Side-chain substitutions in an antibody Fv directed at a EutN/CcmL family microcompartment protein

The starting design is an antibody Fv modelled against a EutN/CcmL family microcompartment protein from Phycisphaerae. Every structure and effect described here is a prediction, and none rests on a binding measurement. Residues are numbered sequentially along each chain, not by an antibody convention.

Target sequence: MIIAKVTGKIVATVKDAGFDGKKLAVVHAHIIKDGKLTPGQTVLVANDDLGAGEGDLVVVTQGSSARMAPSMKSCATDAVVVALIDRIDADGNVVFKKGGN

Starting design: VH: EVQLVESGGGLVQPGGSLRLSCEASEIKIKDNWMNWVRQAPGKGLEWVSIIIIYGIKFYADSVKGRFTISRDNSKNTMYLQMNSLRAEDTAVYYCARDNGGSGLEFWGQGTLVTVSS VL: QSVLTQPPSVSAAPGQKVTISCSGSSSNIGRGYVSWYQQLPGTAPKLLIYDNNKRPSGIPDRFSGSKSGTSATLGITGLQTGDEADYYCGTLLLGNAGRVFGGGTKLTVL

Co-folded model of the target and the binder:
Amino acid sequence: MIIAKVTGKIVATVKDAGFDGKKLAVVHAHIIKDGKLTPGQTVLVANDDLGAGEGDLVVVTQGSSARMAPSMKSCATDAVVVALIDRIDADGNVVFKKGGN
Amino acid sequence: EVQLVESGGGLVQPGGSLRLSCEASEIKIKDNWMNWVRQAPGKGLEWVSIIIIYGIKFYADSVKGRFTISRDNSKNTMYLQMNSLRAEDTAVYYCARDNGGSGLEFWGQGTLVTVSS
Amino acid sequence: QSVLTQPPSVSAAPGQKVTISCSGSSSNIGRGYVSWYQQLPGTAPKLLIYDNNKRPSGIPDRFSGSKSGTSATLGITGLQTGDEADYYCGTLLLGNAGRVFGGGTKLTVL
Repeated sequence: MIIAKVTGKIVATVKDAGFDGKKLAVVHAHIIKDGKLTPGQTVLVANDDLGAGEGDLVVVTQGSSARMAPSMKSCATDAVVVALIDRIDADGNVVFKKGGN
Repeated sequence: EVQLVESGGGLVQPGGSLRLSCEASEIKIKDNWMNWVRQAPGKGLEWVSIIIIYGIKFYADSVKGRFTISRDNSKNTMYLQMNSLRAEDTAVYYCARDNGGSGLEFWGQGTLVTVSS
Repeated sequence: QSVLTQPPSVSAAPGQKVTISCSGSSSNIGRGYVSWYQQLPGTAPKLLIYDNNKRPSGIPDRFSGSKSGTSATLGITGLQTGDEADYYCGTLLLGNAGRVFGGGTKLTVL
């Protein structure tokens, strides 16, 4: 399980995708380093039924799934957005607050 | 071997307060998805609360505003502060560790909370 | 009333097979990973199945799990009297990173 920032949305282009109704988000893993919310190295696609918007910070589960090959990075994945994060406090400081960046 | 040990259960009157503790060994609470799950006598399992990385917390609707999950990383201990207790909060309370959303792999043996006049 | 629906009880003879169903919705089982728990009388729950169909170390292969759409199934073959227990399905609940459990199924080995 990771925290991640939503950086985009994906519309599936598979022949059944328009009838599938799947909502996919591009999320960029983040960590807290030196009291700051810092981008990590991982960008992945997650299923998002919560309707997270670009710039939202989310909790993402990946299960025990194998990593996607680099050429399949934007394809469907087992990852799921499971919560929206409103605020992170660390060491008496607000590290993240929704709407405040 | 991972062990989770709950303590702090007991008898309390309605409207009272109680604090449960879960001490962990072989794992760091700060790096894990730590849950409280309760089971009323003769009933099924009910999820109560979770604390994950960076102290991010979530609660079941039935306990929001009354219960507070917390941790002390220096003691490797998780807490559940229970306020405004009701008879329906009577249960065995388990702490349990989630393996990243895969399932609750490690459970304590539970601590009994009885809310009764 | 549980968000996940399980039969209240099932029974079968020693050596036989039983299945236990868990019915949910697109917002839980349909999106999440299903886990199964065994609770022997007077004990804490024990993880039997994680990630829909995987077994932790030490769980025999006569326990199996599957998921299809919004439903999951626990299969137990070669039933033994020691399998008498309550069985719970569980999955992630969207919105709060928490879990939801089924109401439990009591297995009786006759």

The Fv lies across a largely hydrophobic face of the target's strands. Heavy-chain CDR-H2 covers target Ile3, Ile31, Ile32, Val59, Ala83 and Ile88, while CDR-H1 meets target Met1. Light-chain CDR-L3 forms backbone hydrogen bonds with target Val82, and CDR-L1 and CDR-L2 reach the loops around target Asp49 and Ser64. This design is the first running best.

(1) The first mutant combines heavy-chain Tyr54→Phe with light-chain Arg31→Lys. In CDR-H2, Tyr54 rests against target Ile3, Ile31 and Ile32 and hydrogen-bonds to the Ile32 backbone; in CDR-L1, Arg31 forms a salt bridge with target Asp49. The mutant ranks lower and is dropped. No reliable pose emerges, so loss of the tyrosine hydroxyl is only a possible cause.

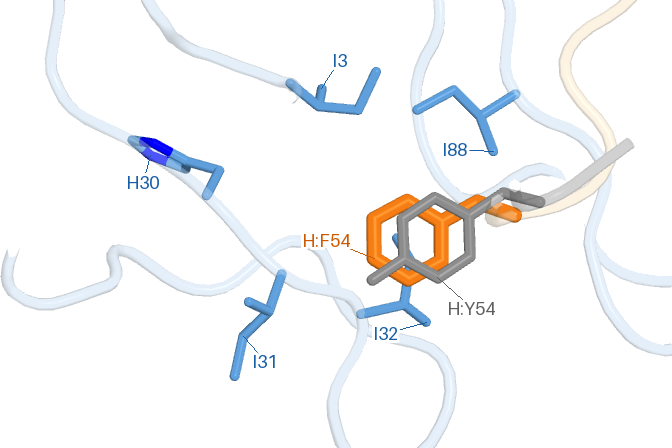
Heavy-chain Tyr54→Phe near target Ile3, Ile31 and Ile32, with the old side chain gray, the new one orange and target residues blue. These views use one predicted model apiece and draw its polar contacts as dashes; some don't hold up in repeat predictions, and the text doesn't count them.

(2) Heavy-chain Tyr54→Arg and light-chain Arg31→Tyr exchange the same isoleucine-bound ring and salt-bridging arginine. Computed binding goes down sharply, and the starting design stays. The pose is again uncertain, but a charge among isoleucines and the loss of a partner for target Asp49 could both be costly.

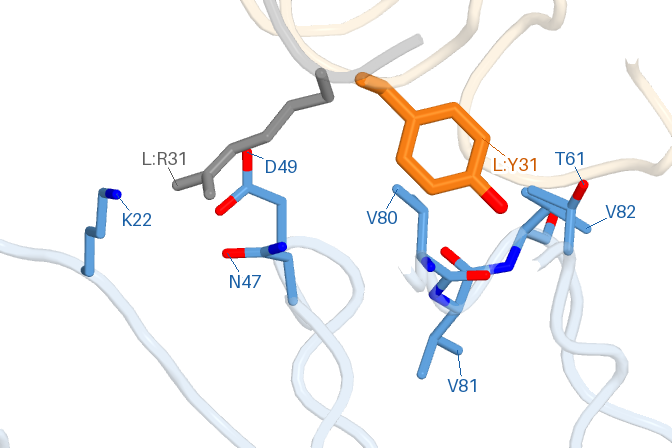
Light-chain Arg31→Tyr, laid onto the earlier pose, near target Asn47, Asp49 and Val80.

(3) Light-chain Gly32→Leu alters a CDR-L1 residue with no stable contact, and light-chain Leu94→Ile a CDR-L3 residue touching target Val82. The pair is predicted to stabilize the complex and becomes the running best. Both new side chains meet target Val80, and Ile94 also reaches target Leu50. Covering this hydrophobic patch plausibly outweighs the loss of a hydrogen bond between heavy-chain Gly100 and target Thr61.

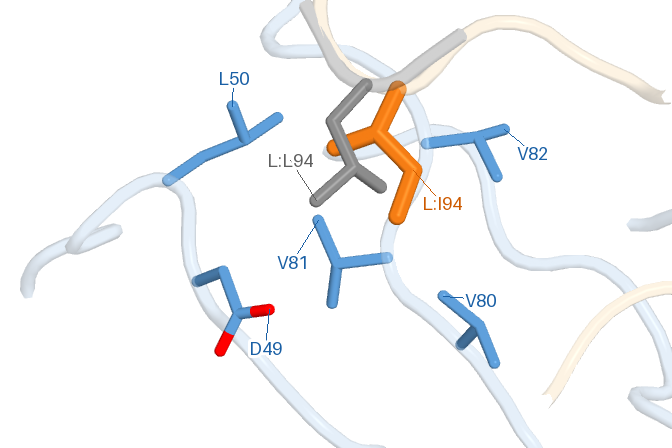
Light-chain Leu94→Ile beside target Leu50, Val80 and Val82.

(4) Heavy-chain Trp33→Met replaces a CDR-H1 ring lying against target Met1 and Val59, while heavy-chain Ile56→Gln changes a CDR-H2 residue contacting target Ile3, Ile85 and Ile88. These substitutions are expected to hurt and are discarded. Met33 retains only Met1, Gln56 loses Ile3, and heavy-chain Tyr54 loses its hydrogen bond. A polar amide probably suits the isoleucine cluster poorly.

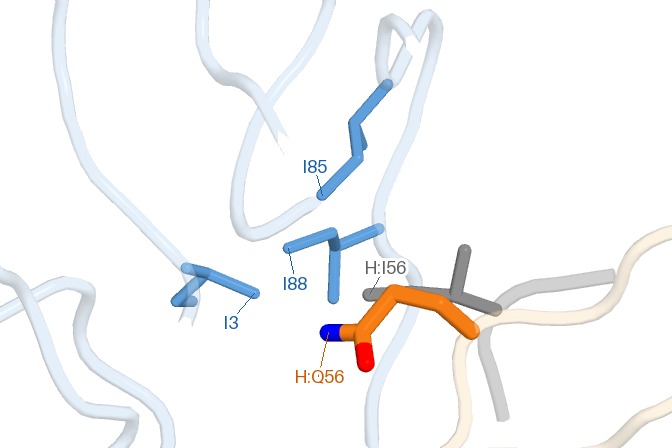
Heavy-chain Ile56→Gln beside target Ile3, Ile85 and Ile88.

(5) Heavy-chain Tyr54→Trp is paired with light-chain Leu93→Tyr. Tyr54 here contacts target Ile3 and Ile32 and bonds to the latter's backbone, whereas Leu93 in CDR-L3 only grazes target Val82. The ranking is essentially unchanged, and the running best stands. Trp54 lacks the hydrogen bond but adds target Ile31 and Ile88, so broader packing may compensate. Tyr93 remains peripheral.

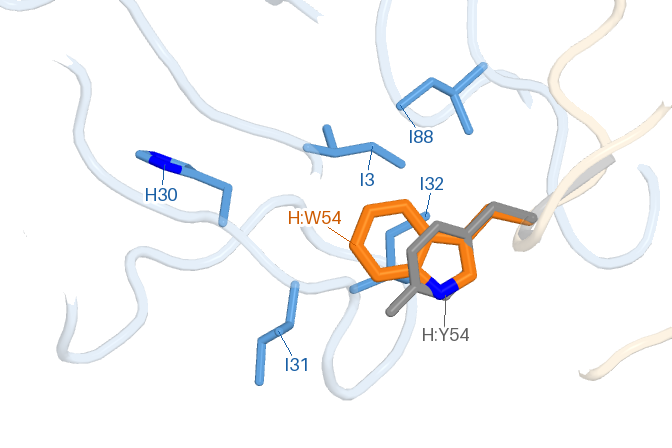
Heavy-chain Tyr54→Trp among target Ile3, Ile31, Ile32 and Ile88.

(6) Heavy-chain Ile56→Val shortens the residue touching target Ile3, Ile85 and Ile88, and light-chain Ile94→Lys puts a charge where isoleucine meets target Leu50 and Val80. The mutant is predicted to destabilize the complex and is not kept. Val56 misses Ile3, Lys94 trades Val80 for target Asp49, and light-chain Ala97 loses its backbone bond to target Val82. Thinner hydrophobic coverage at either site could be responsible.

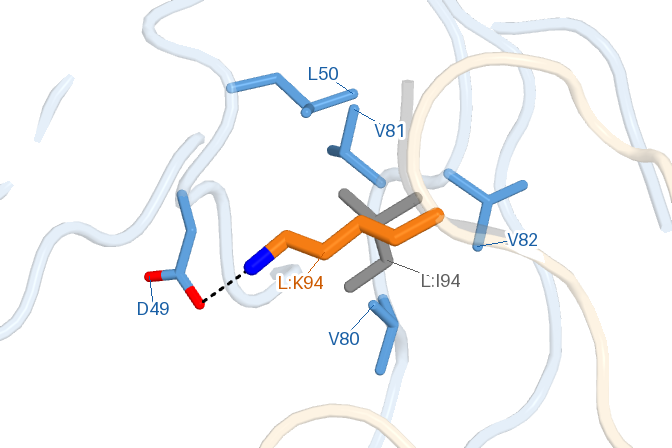
Light-chain Ile94→Lys near target Asp49, Leu50 and Val80.

(7) Heavy-chain Gly100→His enlarges a CDR-H3 residue that brushes target Met1, and light-chain Leu92→Arg replaces a CDR-L3 contact with target Met1 and Thr61. This mutant ranks far lower and is set aside. With no dependable pose, crowding or a buried charge near Met1 remains conjecture.

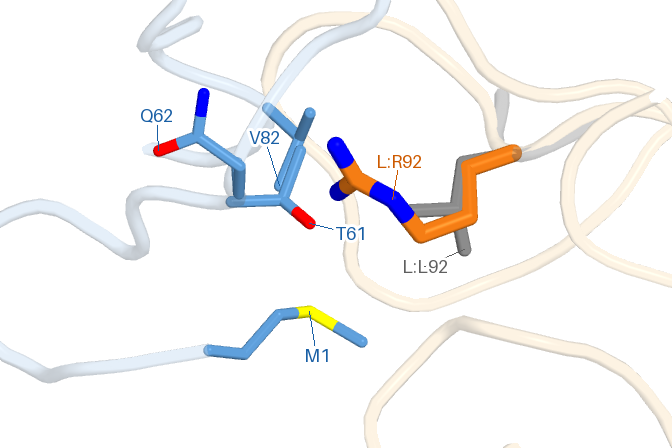
Light-chain Leu92→Arg, laid onto the earlier pose, near target Met1, Thr61 and Val82.

(8) Light-chain Arg31→Lys returns, now with light-chain Leu93→Gln. Arg31 has its salt bridge to target Asp49 and a backbone bond to target Ser64; Leu93 skims target Val82. Computed binding goes up, and both substitutions are carried forward. Lys31 preserves both interactions and adds contact with target Val80, while Gln93 stays marginal. The added contact may contribute, as may a polar residue at the interface edge. Lysine's tolerance here casts suspicion on heavy-chain Phe54 in the first mutant.

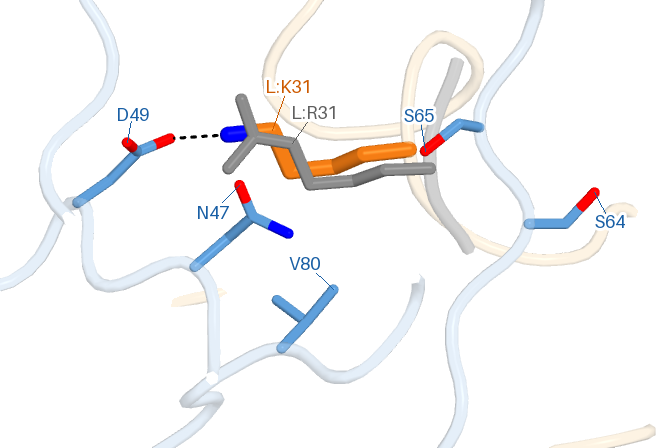
Light-chain Arg31→Lys near target Asp49, Ser64 and Val80.

(9) Heavy-chain Trp33→Asp removes the ring against target Met1 and Val59, alongside light-chain Tyr50→Leu at a framework position with no lasting target contact. The combination is expected to help and becomes the running best. Asp33 gives up Val59 but still touches Met1 and hydrogen-bonds to its backbone, and light-chain Ala97 also gains Met1. A carboxylate may suit the target's amino terminus, although an indirect effect of light-chain Leu50, still out of contact, cannot be excluded.

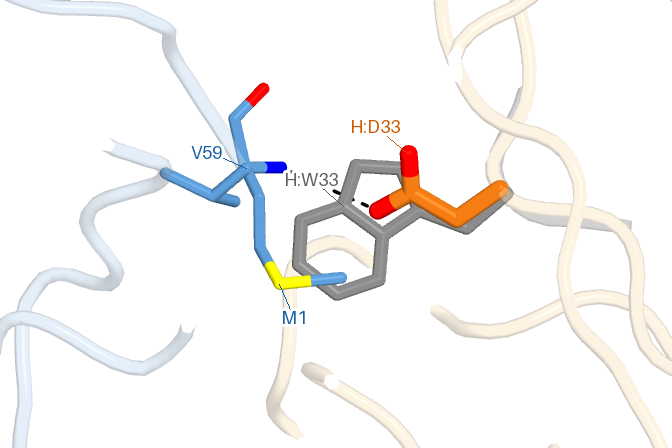
Heavy-chain Trp33→Asp beside target Met1 and Val59.

(10) Heavy-chain Phe58→Val shrinks the CDR-H2 residue covering target Val59 and Ala83, and light-chain Leu92→Met changes the one against target Thr61. The mutant is predicted to destabilize the complex greatly and is rejected. Val58 makes no persistent contact, Met92 shifts to target Met1 and Val82, and heavy-chain Tyr54 loses its hydrogen bond. Valine seems too short to replace the ring, though methionine may share the cost.

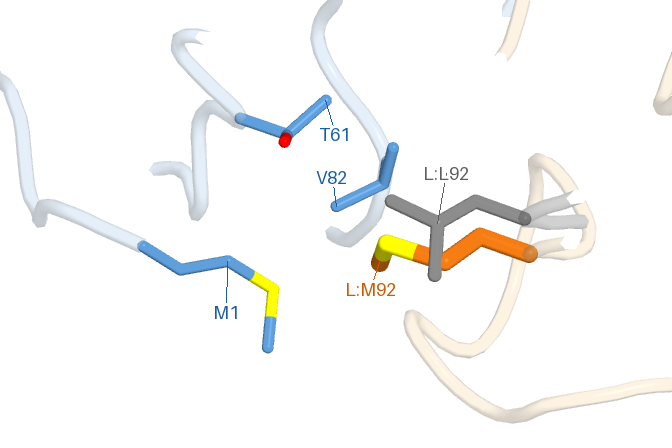
Light-chain Leu92→Met near target Met1, Thr61 and Val82.

(11) Heavy-chain Ser102→Lys alters a CDR-H3 residue without regular contact, while light-chain Tyr33→Gly removes a CDR-L1 ring lying on target Gly63 and Ser64. Computed binding holds about level, and neither is adopted. Gly33 loses these contacts and Lys102 merely grazes target Gln62 and Gly63, suggesting that the ring contributes little.

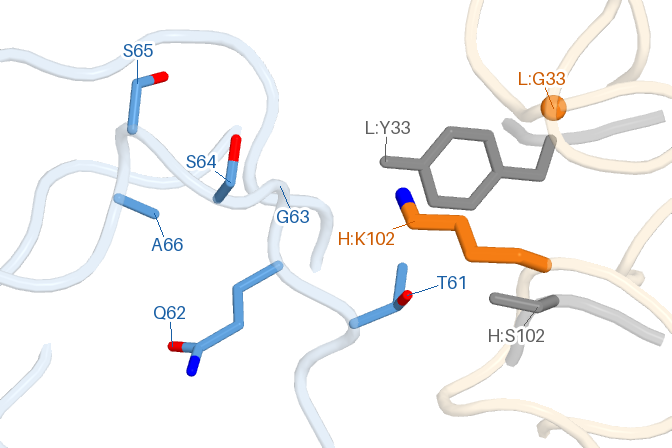
Light-chain Tyr33→Gly and heavy-chain Ser102→Lys near target Gln62, Gly63 and Ser64.

(12) Heavy-chain Tyr54→Phe and Phe58→Ile change the ring bonded to target Ile32 and the ring over target Val59 and Ala83. They are expected to hurt severely, so the running best remains. Phe54 keeps the isoleucine contacts without the hydrogen bond, Ile58 falls out of contact, and heavy-chain Ile56 loses target Ile85. CDR-H2 appears to be loosened at several points.

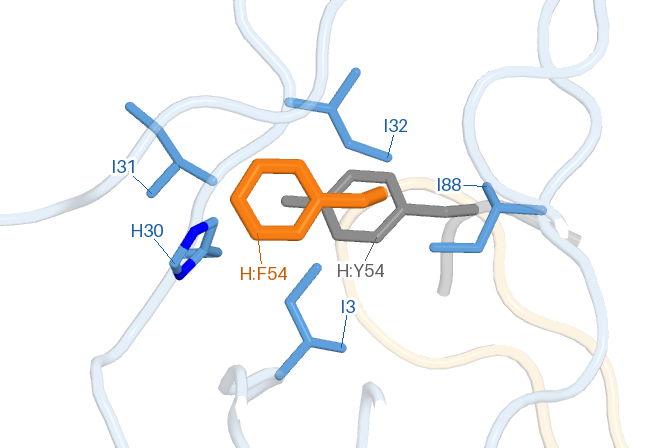
Heavy-chain Tyr54→Phe beside target Ile3, Ile31 and Ile32.

(13) Light-chain Lys31→Arg restores the original partner of target Asp49, and light-chain Tyr33→Val replaces the ring on target Gly63 and Ser64. The mutant ranks about equally and is not retained. Arg31 keeps the salt bridge, touches target Val80 and hydrogen-bonds to target Asn47, while Val33 makes no lasting contact. Either positive residue seems serviceable at position 31.

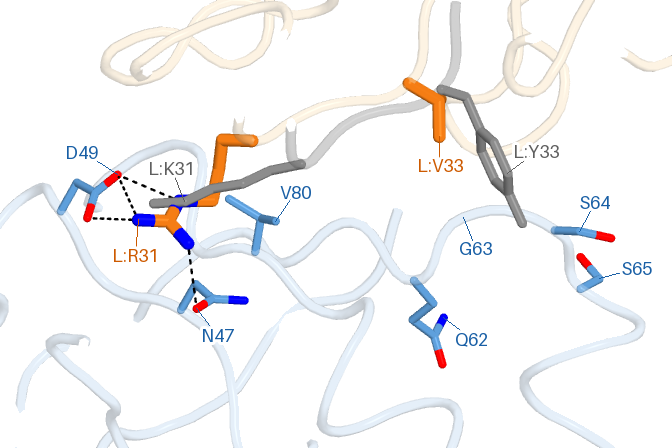
Light-chain Lys31→Arg and Tyr33→Val near target Asn47, Asp49, Gly63 and Ser64.

(14) Heavy-chain Ile56→Thr affects the contact with target Ile85 and Ile88, and light-chain Leu92→Trp the contact with target Thr61. Computed binding goes down steeply, and the mutant is abandoned. No trustworthy pose is obtained; a hydroxyl among isoleucines and an oversized ring at position 92 are both plausible causes.

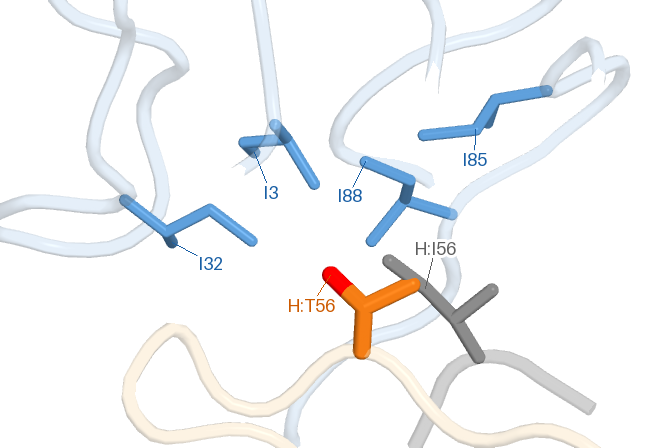
Heavy-chain Ile56→Thr near target Ile3, Ile85 and Ile88.

(15) Heavy-chain Phe58→Ile again replaces the ring over target Val59 and Ala83, this time with heavy-chain Gly101→Ser at a CDR-H3 position just touching target Thr61. The mutant ranks lower and is not pursued. Ser101 gains hydrogen bonds with target Thr61 and Gly63, but Ile58 is out of contact and heavy-chain Tyr54 loses its bond. The new polar contacts apparently cannot offset the missing ring.

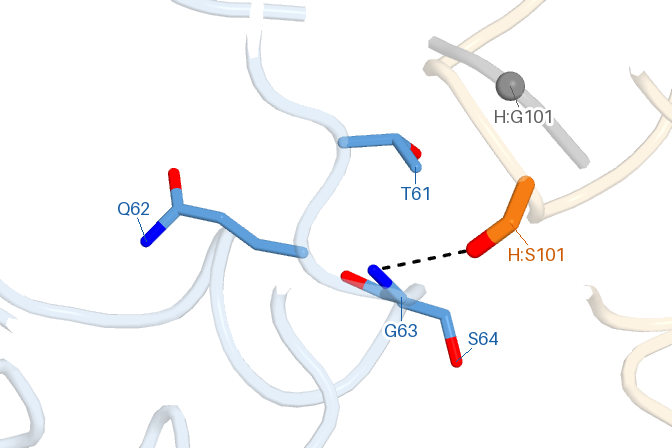
Heavy-chain Gly101→Ser beside target Thr61 and Gly63.

(16) Heavy-chain Tyr54→Val shrinks the residue spanning target Ile3, Ile31 and Ile32, while light-chain Leu32→Tyr enlarges the one on target Val80. A large destabilization is predicted, and both are discarded. Val54 reaches only Ile3. Tyr32 adds target Thr61, Val82 and a bond to the Val81 backbone, but light-chain Ile94 loses Val80 and Ala97 loses Val82. Both the uncovered isoleucines and a displaced CDR-L3 may matter.

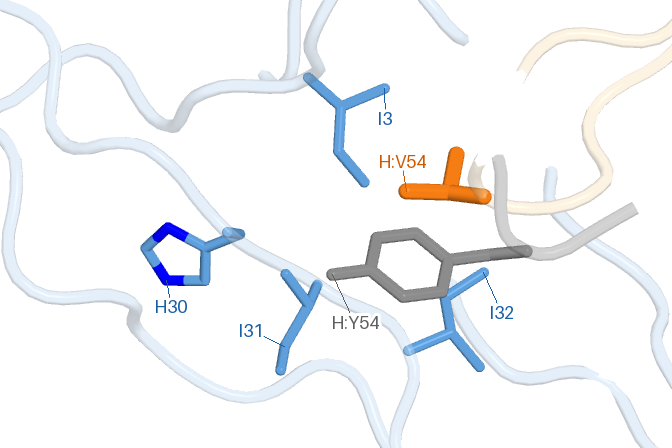
Heavy-chain Tyr54→Val, with the old binder laid onto the new pose, near target Ile3, Ile31 and Ile32.

(17) Light-chain Ser27→Thr changes a CDR-L1 residue lacking stable contact, and light-chain Tyr33→Phe the ring on target Gly63 and Ser64. Computed binding hardly moves, leaving the running best in place. Thr27 brushes target Asp49, and Phe33 lies against target Gln62 and Gly63, consistent with a permissive position 33.

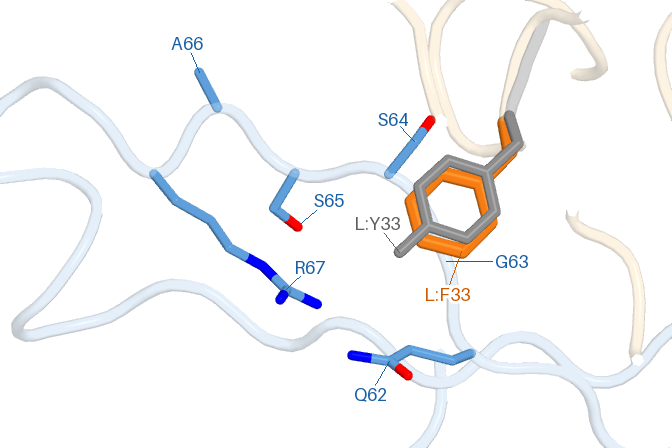
Light-chain Tyr33→Phe near target Gln62, Gly63 and Ser64.

The overall best is the ninth mutant, which carries heavy-chain Trp33→Asp and light-chain Arg31→Lys, Gly32→Leu, Tyr50→Leu, Leu93→Gln and Leu94→Ile. It ranks far higher than the start, and its modelled interface is moderately confident.

Final design: VH: EVQLVESGGGLVQPGGSLRLSCEASEIKIKDNDMNWVRQAPGKGLEWVSIIIIYGIKFYADSVKGRFTISRDNSKNTMYLQMNSLRAEDTAVYYCARDNGGSGLEFWGQGTLVTVSS VL: QSVLTQPPSVSAAPGQKVTISCSGSSSNIGKLYVSWYQQLPGTAPKLLILDNNKRPSGIPDRFSGSKSGTSATLGITGLQTGDEADYYCGTLQIGNAGRVFGGGTKLTVL

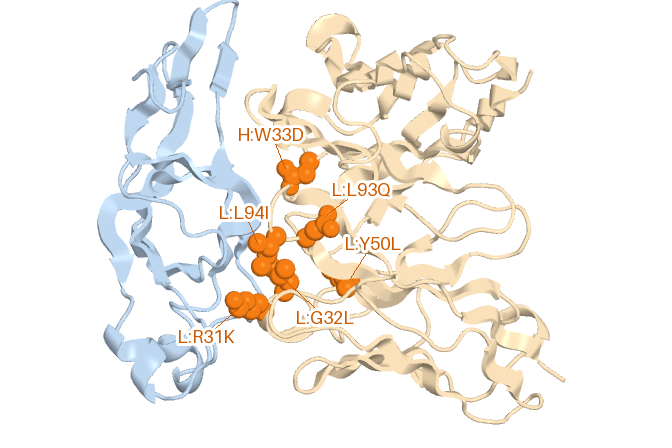
The final complex, with the target pale blue, the binder pale orange and side chains that differ from the start as orange spheres.

Because substitutions came in pairs, preferences at single positions remain inferences. The predictions favor hydrophobic coverage of the target's strands. On the heavy chain, this means tyrosine or tryptophan at 54 against target Ile3, Ile31 and Ile32, isoleucine at 56 against target Ile85 and Ile88, and phenylalanine at 58 over target Val59 and Ala83. On the light chain, it means leucine at 92 against target Thr61, and leucine at 32 with isoleucine at 94 around target Val80 and Leu50.

The favored polar contacts are lysine or arginine at light-chain 31 for target Asp49, aspartate at heavy-chain 33 for the target Met1 backbone, and backbone bonds from light-chain residues 95 to 97 to target Val82. Light-chain 33 and 93 appear permissive. The predictions argue against shrinking the CDR-H2 contact residues, replacing light-chain Leu92, removing the positive charge opposite target Asp49, and placing polar or charged side chains on the hydrophobic patches.